# A minibinder against a GNAT-family acyltransferase

Our starting design was an 80-residue minibinder that laid two helices against its target, a predicted GNAT-family N-acyltransferase from Loktanella salsilacus, and reached into it with a C-terminal tail.

The target: MNLDVKIANDESEVAACMRLRRAVFIKEQNVAEHEEVDGQDQNCTHVIALANGMPAGAARFQQLGSYVKIQRVCVPKEHRGNGIGAEVIKFIVGYASNSGGIASIRLGAQTHALEFYHKLGFIECSKEYLDAGILHRDMEMRLS

The starting design: NREDVREMRRLLEKLMALVKENGDDEAYEKIKKYVKEGDFINAIHIVERVRSEDPSVSEEFLELLAELHKIASKYYVRAR

The predicted pose of the binder on its target:
């Protein structure tokens, strides 16, 4: 597998991110359209993973003061189990680490995915909560 | 892989049996439907809601859910 993880640089690549998010969050997980598409996509940097040139993972992130918030992390069914999600997160961590002025990275992990984020260096920082009908916990990675 | 799918199904079937024994027929029927359809992520979400809403779930329930999460986290890497 030839995997390329990058910032989505044009409308076509952002649209591919949105198609992946719709497939995973709306279609598979039954998140309502208005909860998934929340009006913040224009304020975010979008990341796309391409497996042999085809869309295979997506996330968005946004700097909020001294931390970066990662959101909308997803890998479509046919690409799962191949480390793509980890490569997307590592890309964002590297980007944030090299940007200067970023003290930490935060995300709201779905409860079944906590171990995945633990292995990448994130630590739980909230109690469990519901978001769009799905249980979550906030997690944080501090940058040195 | 096929072994992980088989194991997630096995764990979910044990979990839904515990849900039924505890008297939550509504959750049981939802989990059963999702598992039959191969919709493991939504079945997992229902099991998690059962755990969240019932502090008296058994140690066996918690152990099975932990094993399920270990497998599921390899496939359903999601953050909102």
């Amino acid at each position: 597998m030839n995997l390329d993880v990058k910032i989505a640089n044009d409308e076509s690549e952002v649209a591919a991110c949105m198609r992946l998010r719709r497939a995973v969050f709306i279609k598979e997980q039954n998140v309502a359209e208005h909860e998934e598409v929340d009006g913040q996509d224009q304020n975010c940097t979008h990341v796309i993973a391409l497996a042999n040139g085809m869309p295979a993972g997506a996330a968005r992130f946004q700097q909020l003061g001294s931390y970066v918030k990662i959101q909308r992390v997803c890998v479509p069914k046919e690409h799962r189990g191949n480390g793509i999600g980890a490569e997307v997160i590592k890309f964002i961590v590297g980007y944030a680490s090299n940007s200067g002025g970023i003290a930490s990275i935060r995300l709201g992990a779905q409860t079944h995915a906590l171990e995945f984020y633990h292995k990448l260096g994130f630590i739980e920082c909230s109690k469990e909560y519901l978001d769009a009908g799905i249980l979550h916990r906030d997690m944080e990675m501090r940058l040195s | 892989n096929r072994e992980d799918v088989r194991e997630m199904r096995r764990l979910l079937e044990k979990l839904m049996a515990l849900v039924k024994e505890n008297g939550d027929d509504e959750a049981y029927e939802k989990i059963k439907k999702y598992v039959k359809e191969g919709d493991f992520i939504n079945a997992i979400h229902i099991v998690e809601r059962v755990r969240s809403e019932d502090p008296s779930v058994s140690e066996e329930f918690l152990e099975l859910l932990a094993e399920l999460h270990k497998i599921a986290s390899k496939y359903y890497v999601r953050a909102r």

Binder helix 3 ran past target E28, Q29, H112 and L135, helix 4 met target H112 and G81, and the tail hydrogen-bonded to the target's strands. Every structure and outcome you will meet here was computed, not measured.

## 1. H69S and S73Y

In helix 4, H69 rested on target H112, while S73 grazed target H112, A113, E115 and F116. Checked in silico, the variant looked like a major downgrade. Y73 reached target E115 and F116, but S69 nearly lost H112, and binder H45 lost its hydrogen bond to target Q29. Either mutation could be responsible.

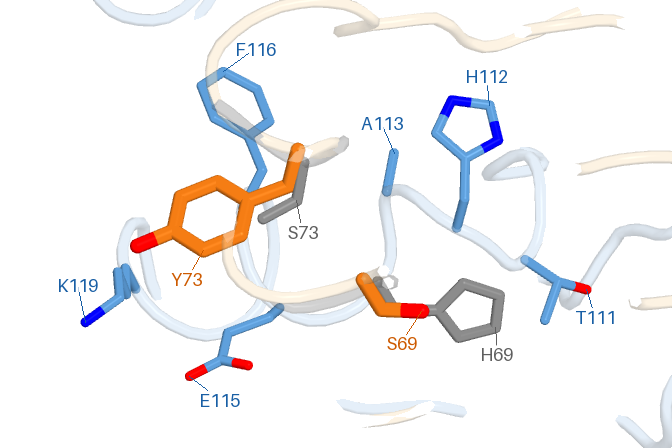
S73Y and H69S near target H112, E115 and F116, with old side chains gray, new ones orange and target residues blue. The close-ups each come from a single predicted structure, whose polar contacts are dashed; the text follows the consensus of the predictions, so the two can differ.

## 2. N42Q and Y76V

N42, in helix 3, hydrogen-bonded to target E28's backbone; Y76, in the tail, lay against target R80 and H112. Per the model, the pair probably impaired recognition severely. No reliable pose emerged, so there were no contacts to explain why.

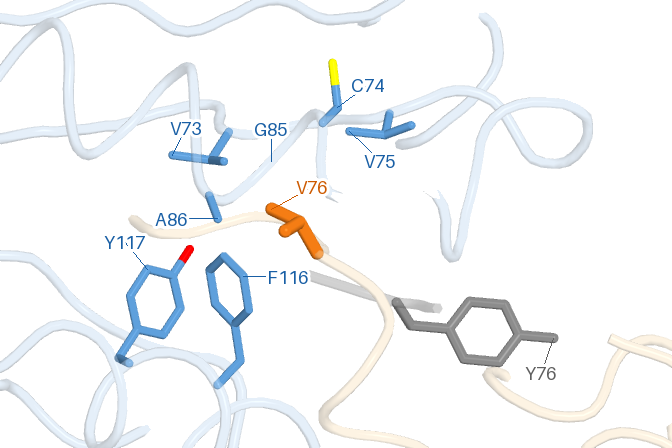
Y76V, shown with target V73, V75 and F116.

## 3. V77F and R78M

Further along the tail, V77 touched target F116, while R78 bridged to target E28 but sat near the like-charged target R80. The prediction: a better binder, and our new incumbent. F77 added target V75, R80 and G85, and M78 lay against target V24, F25 and C74. More nonpolar contact or less repulsion may have helped.

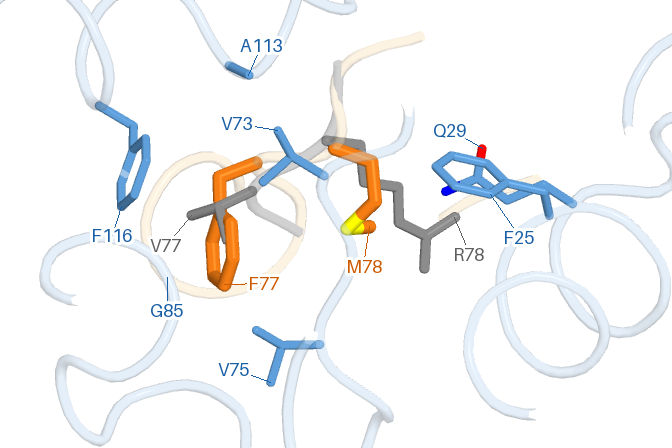
R78M and V77F among target F25, V75 and F116.

## 4. N42V and R80H

N42 hydrogen-bonded to target E28 and N30, and the binder's terminal R80 formed salt bridges with target E36 and D131. Predicted binding stayed about level, so we kept the incumbent. V42 gave up its hydrogen bonds, while H80 hydrogen-bonded to both acids, perhaps standing in for arginine.

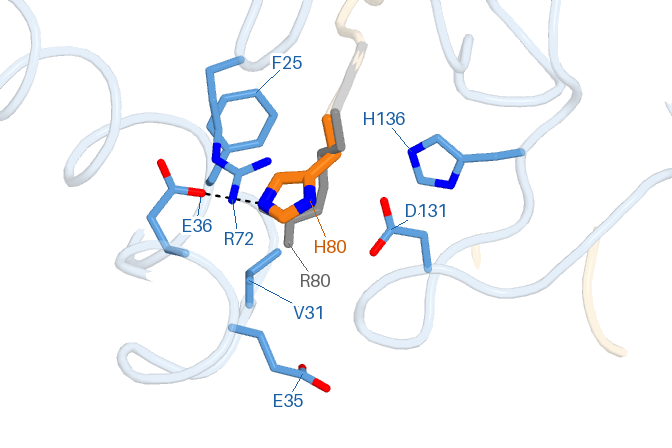
R80H beside target E36, R72 and D131.

## 5. E48L and F77R

E48, in helix 3, hydrogen-bonded to target H112, and F77 occupied the patch around target V75 and F116. This form was predicted to perform far worse than the incumbent. L48 touched only target T111, and R77 retained just F116 and a backbone bond to target Y117. Lost hydrogen bonds or a charge in nonpolar surroundings could explain it.

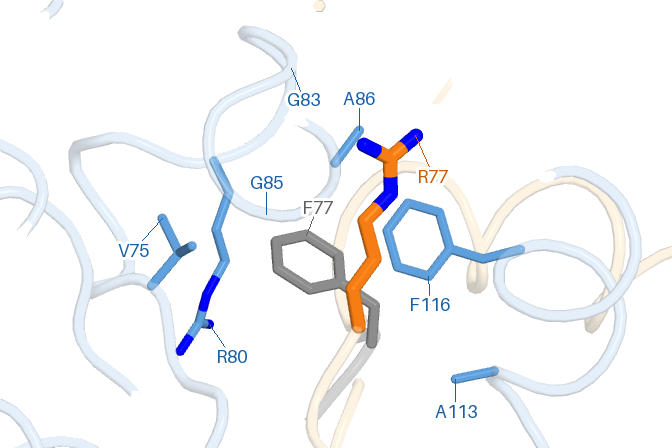
F77R near target V75, R80 and F116.

## 6. Y34L and Y75E

Y34, in helix 2, brushed target N30; Y75, ending helix 4, leaned on target R80 and G81. In silico, this looked like a wash, and the incumbent stayed. L34 made no lasting contact and E75 kept only target R80, suggesting neither ring was essential.

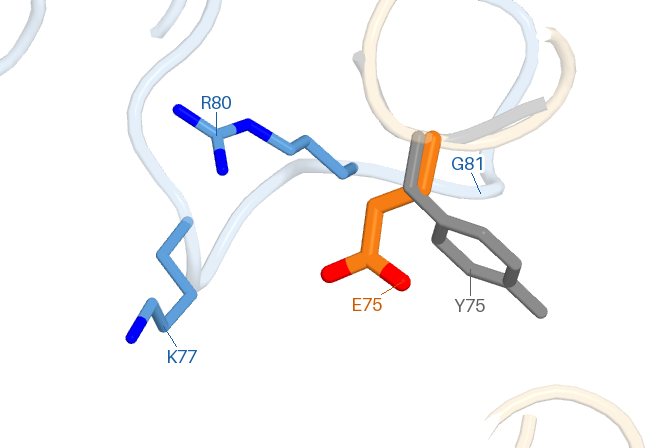
Y75E beside target R80 and G81.

## 7. R49E and K70Y

R49, in helix 3, lay across target L130 and L135, and K70, in helix 4, skimmed target E115. The model suggested impaired recognition. Y70 settled against E115, but E49 hardly reached L135. Arginine's long hydrocarbon stem may have been useful cover for those leucines.

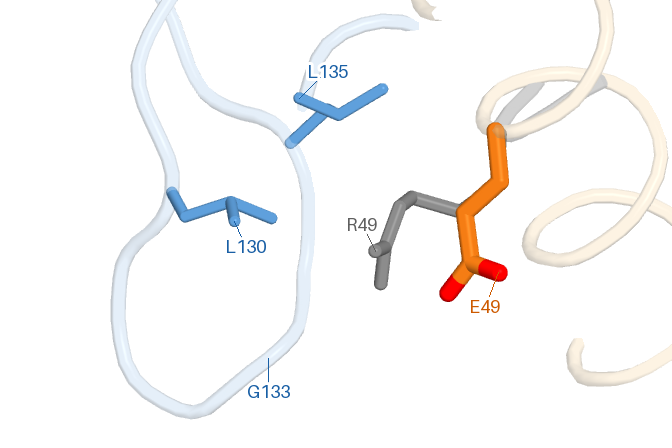
R49E near target L130 and L135.

## 8. I44H and M78Q

I44, in helix 3, touched target H112, and M78 touched target V24, F25 and C74. The computed verdict: a much worse binder. Both replacements kept those contacts, yet binder E48 lost its hold on H112 and moved near the like-charged target E128. That disturbance was a plausible cause.

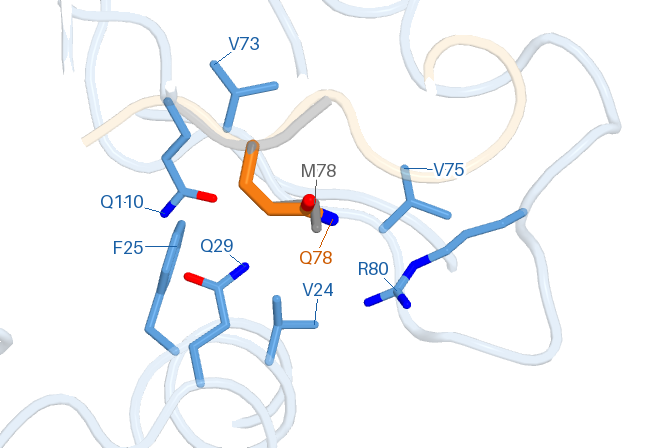
M78Q among target V24, F25 and Q110.

## 9. A79L and R80Y

A79 nestled against target V73 and Y117, next to binder R80 and its salt bridges. Predicted binding fell steeply. L79 touched more residues, but Y80 formed no salt bridges, and the tail lost backbone bonds to target G108 and Q110. The added bulk may have displaced it.

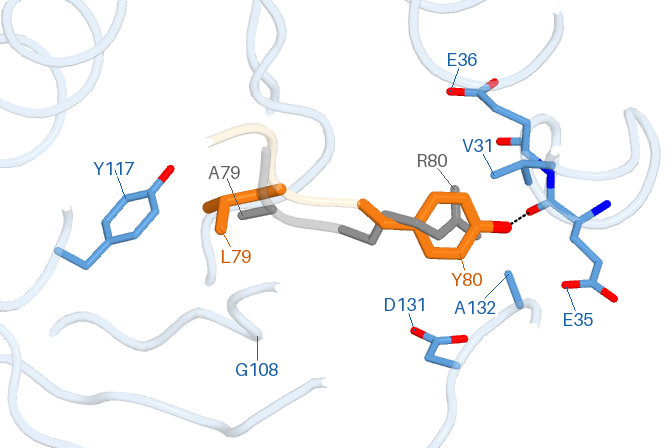
R80Y and A79L with target E36, G108, Y117 and D131.

## 10. N42H and R49H

Back in helix 3, N42 bonded to target E28 and N30, and R49 covered target L130 and L135. In the model, this form trailed the incumbent. H42 lost E28, and H49 lost L130. Since V42 had been tolerated, the shorter reach at 49 was the likelier culprit.

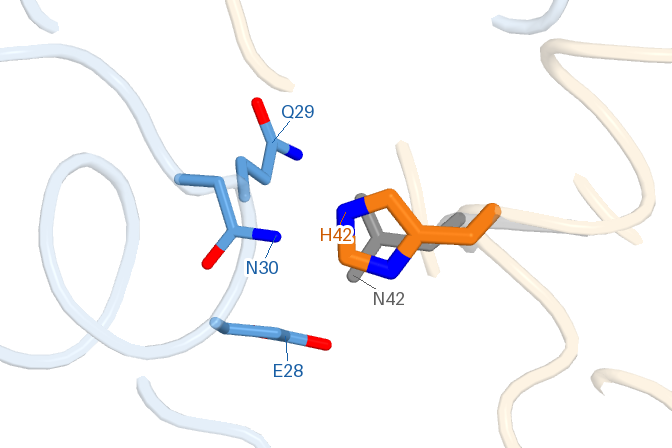
N42H beside target E28, Q29 and N30.

## 11. S52I and S73I

S52, in helix 3, touched target L135, and S73 touched target A113. The computational check indicated a large downgrade. I73 reached target E115 and F116, but I52 found no stable partner and binder R49 lost target L130. Helix 3 may have been unsettled.

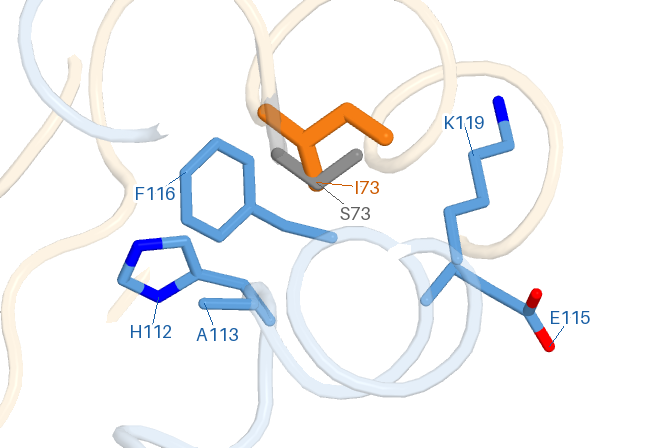
S73I near target A113, E115 and F116.

## 12. K74R and F77Y

K74, in helix 4, grazed target G81, and F77 sat among target V75, R80, G85 and F116. Per the model, recognition probably remained intact, and we retained the incumbent. R74 still grazed G81, and Y77 kept every partner except target R80, suggesting room for a hydroxyl.

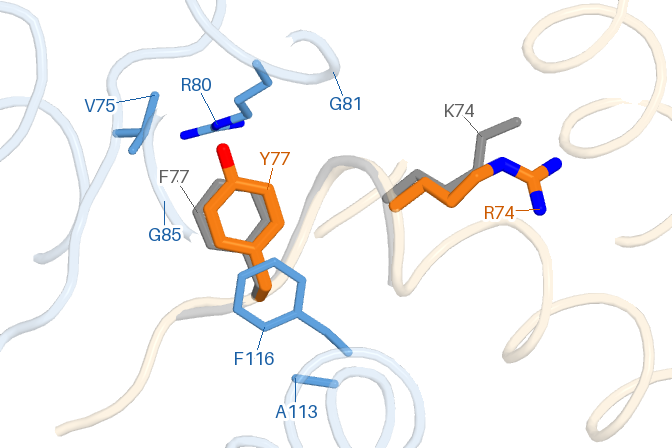
F77Y and K74R near target V75, G81 and F116.

## 13. R51Y and Y76I

R51, in helix 3, formed a salt bridge with target E128, and Y76 rested on target R80. The prediction: a far weaker binder. Y51 lost steady contact, and I76 moved to target H112. The missing bridge may have mattered, though both variants with a branched aliphatic residue at 76 fared badly.

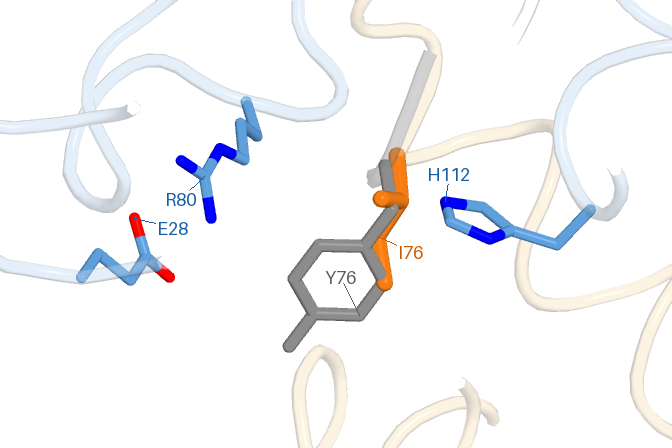
Y76I with target E28, R80 and H112.

## 14. I44H and R80S

I44 lay against target H112, and binder R80 paired with target E36 and D131. Modelled binding dropped sharply. S80 reached neither acid. H44 still touched H112, but binder E48 let go of it just as in variant 8, pointing to H44 as a liability alongside the shortened terminal side chain.

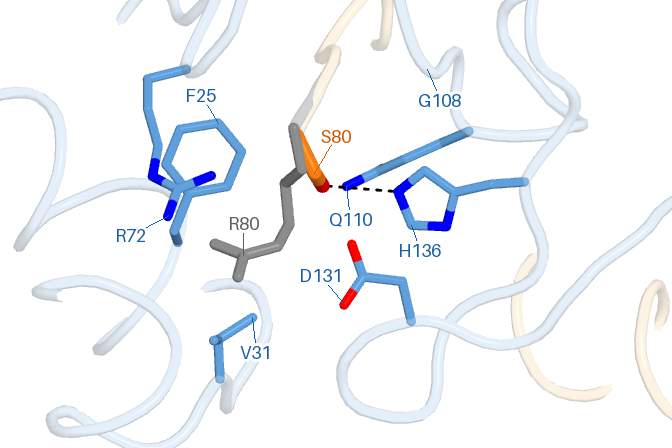
R80S near target R72, D131 and H136.

## 15. S73P and F77V

S73 touched target A113, while F77 spread from target V75 to F116. This form was predicted to outperform the incumbent, and replaced it. P73 met target E115 and F116, and the restored V77 kept F116 and its backbone bond to target Y117. Y73 and I73 had reached the same pair, so contacts alone did not explain the gain; proline may have favorably shaped the backbone near the tail.

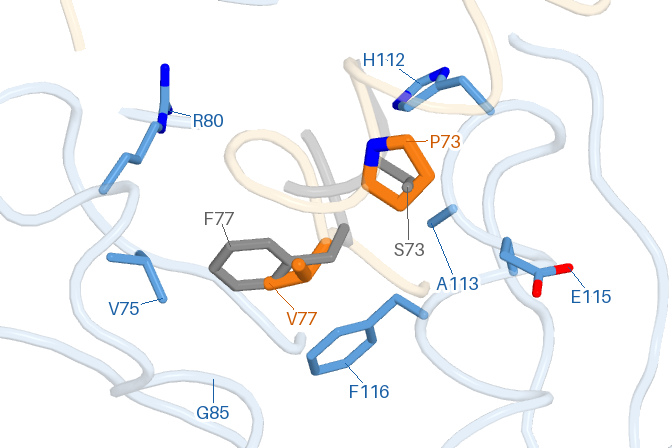
F77V and S73P near target V75, E115 and F116.

## 16. E59R and M78E

E59, in helix 4, had no lasting target contact; M78 touched target V24, F25, C74 and Q110. In silico, this looked like an upgrade, and it became the incumbent. R59 stayed clear of the target, while E78 formed a salt bridge with target R80 and a hydrogen bond to target H112. Complementary charge was the likely benefit, although E78 was never tested alone.

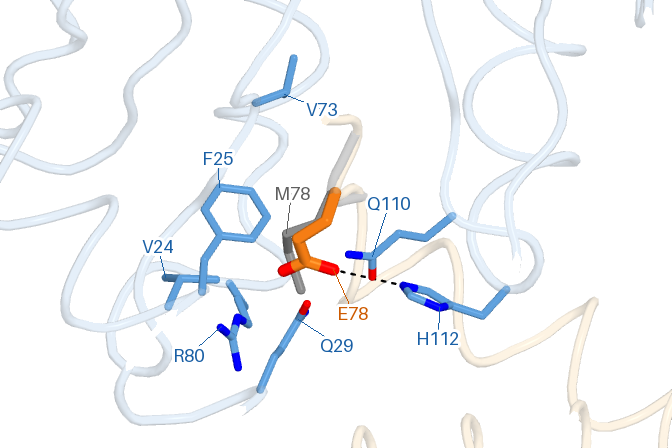
M78E among target F25, R80, Q110 and H112.

## 17. S52Y and A79N

S52 touched target L135, and A79 touched target V73 and Y117. The model indicated poorer recognition. Y52 added target E128 and L130. N79 hydrogen-bonded to the target's strand backbone but lost Y117, and binder H45 released target H112. A larger, polar residue may have suited alanine's niche poorly.

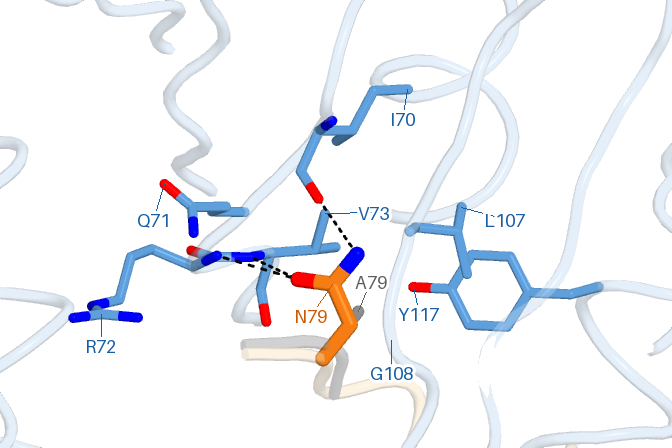
A79N among target I70, R72, V73 and Y117.

## What the predictions favor

Variant 16 was the best overall, with a confidently modelled interface and predicted binding far better than the start. It carried E59R, S73P and R78E.

The final design: NREDVREMRRLLEKLMALVKENGDDEAYEKIKKYVKEGDFINAIHIVERVRSEDPSVSREFLELLAELHKIAPKYYVEAR

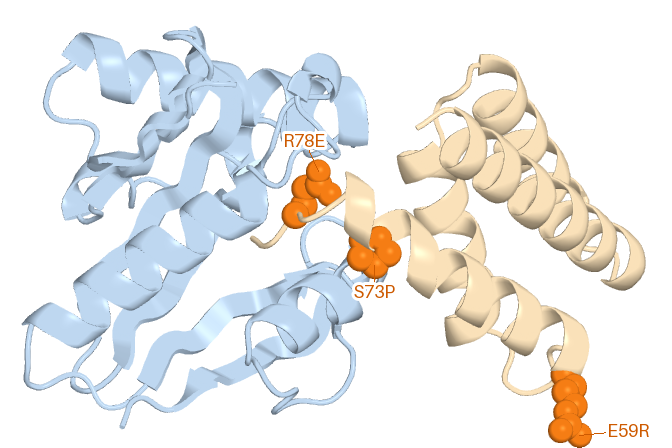
The final complex, with the target pale blue, the binder pale orange and side chains that differ from the start as orange spheres.

Mutations always came in pairs, so each preference is an inference. In the binder's tail, the predictions favor tyrosine at 76, valine or an aromatic at 77 against target F116, and glutamate at 78 facing target R80. They favor a small alanine at 79, with backbone bonds to target R72 and V73, and arginine or histidine at 80 to engage target E36 and D131. Just before the tail, proline did best at 73.

Along binder helix 3, they favor I44, H45 and E48 around target H112, the long R49 over target L130 and L135, R51 paired with target E128, and a small S52.

They argue against histidine at 44, shorter side chains at 49, branched aliphatics at 76, and extra bulk at 52 or 79, even when that bulk adds contacts.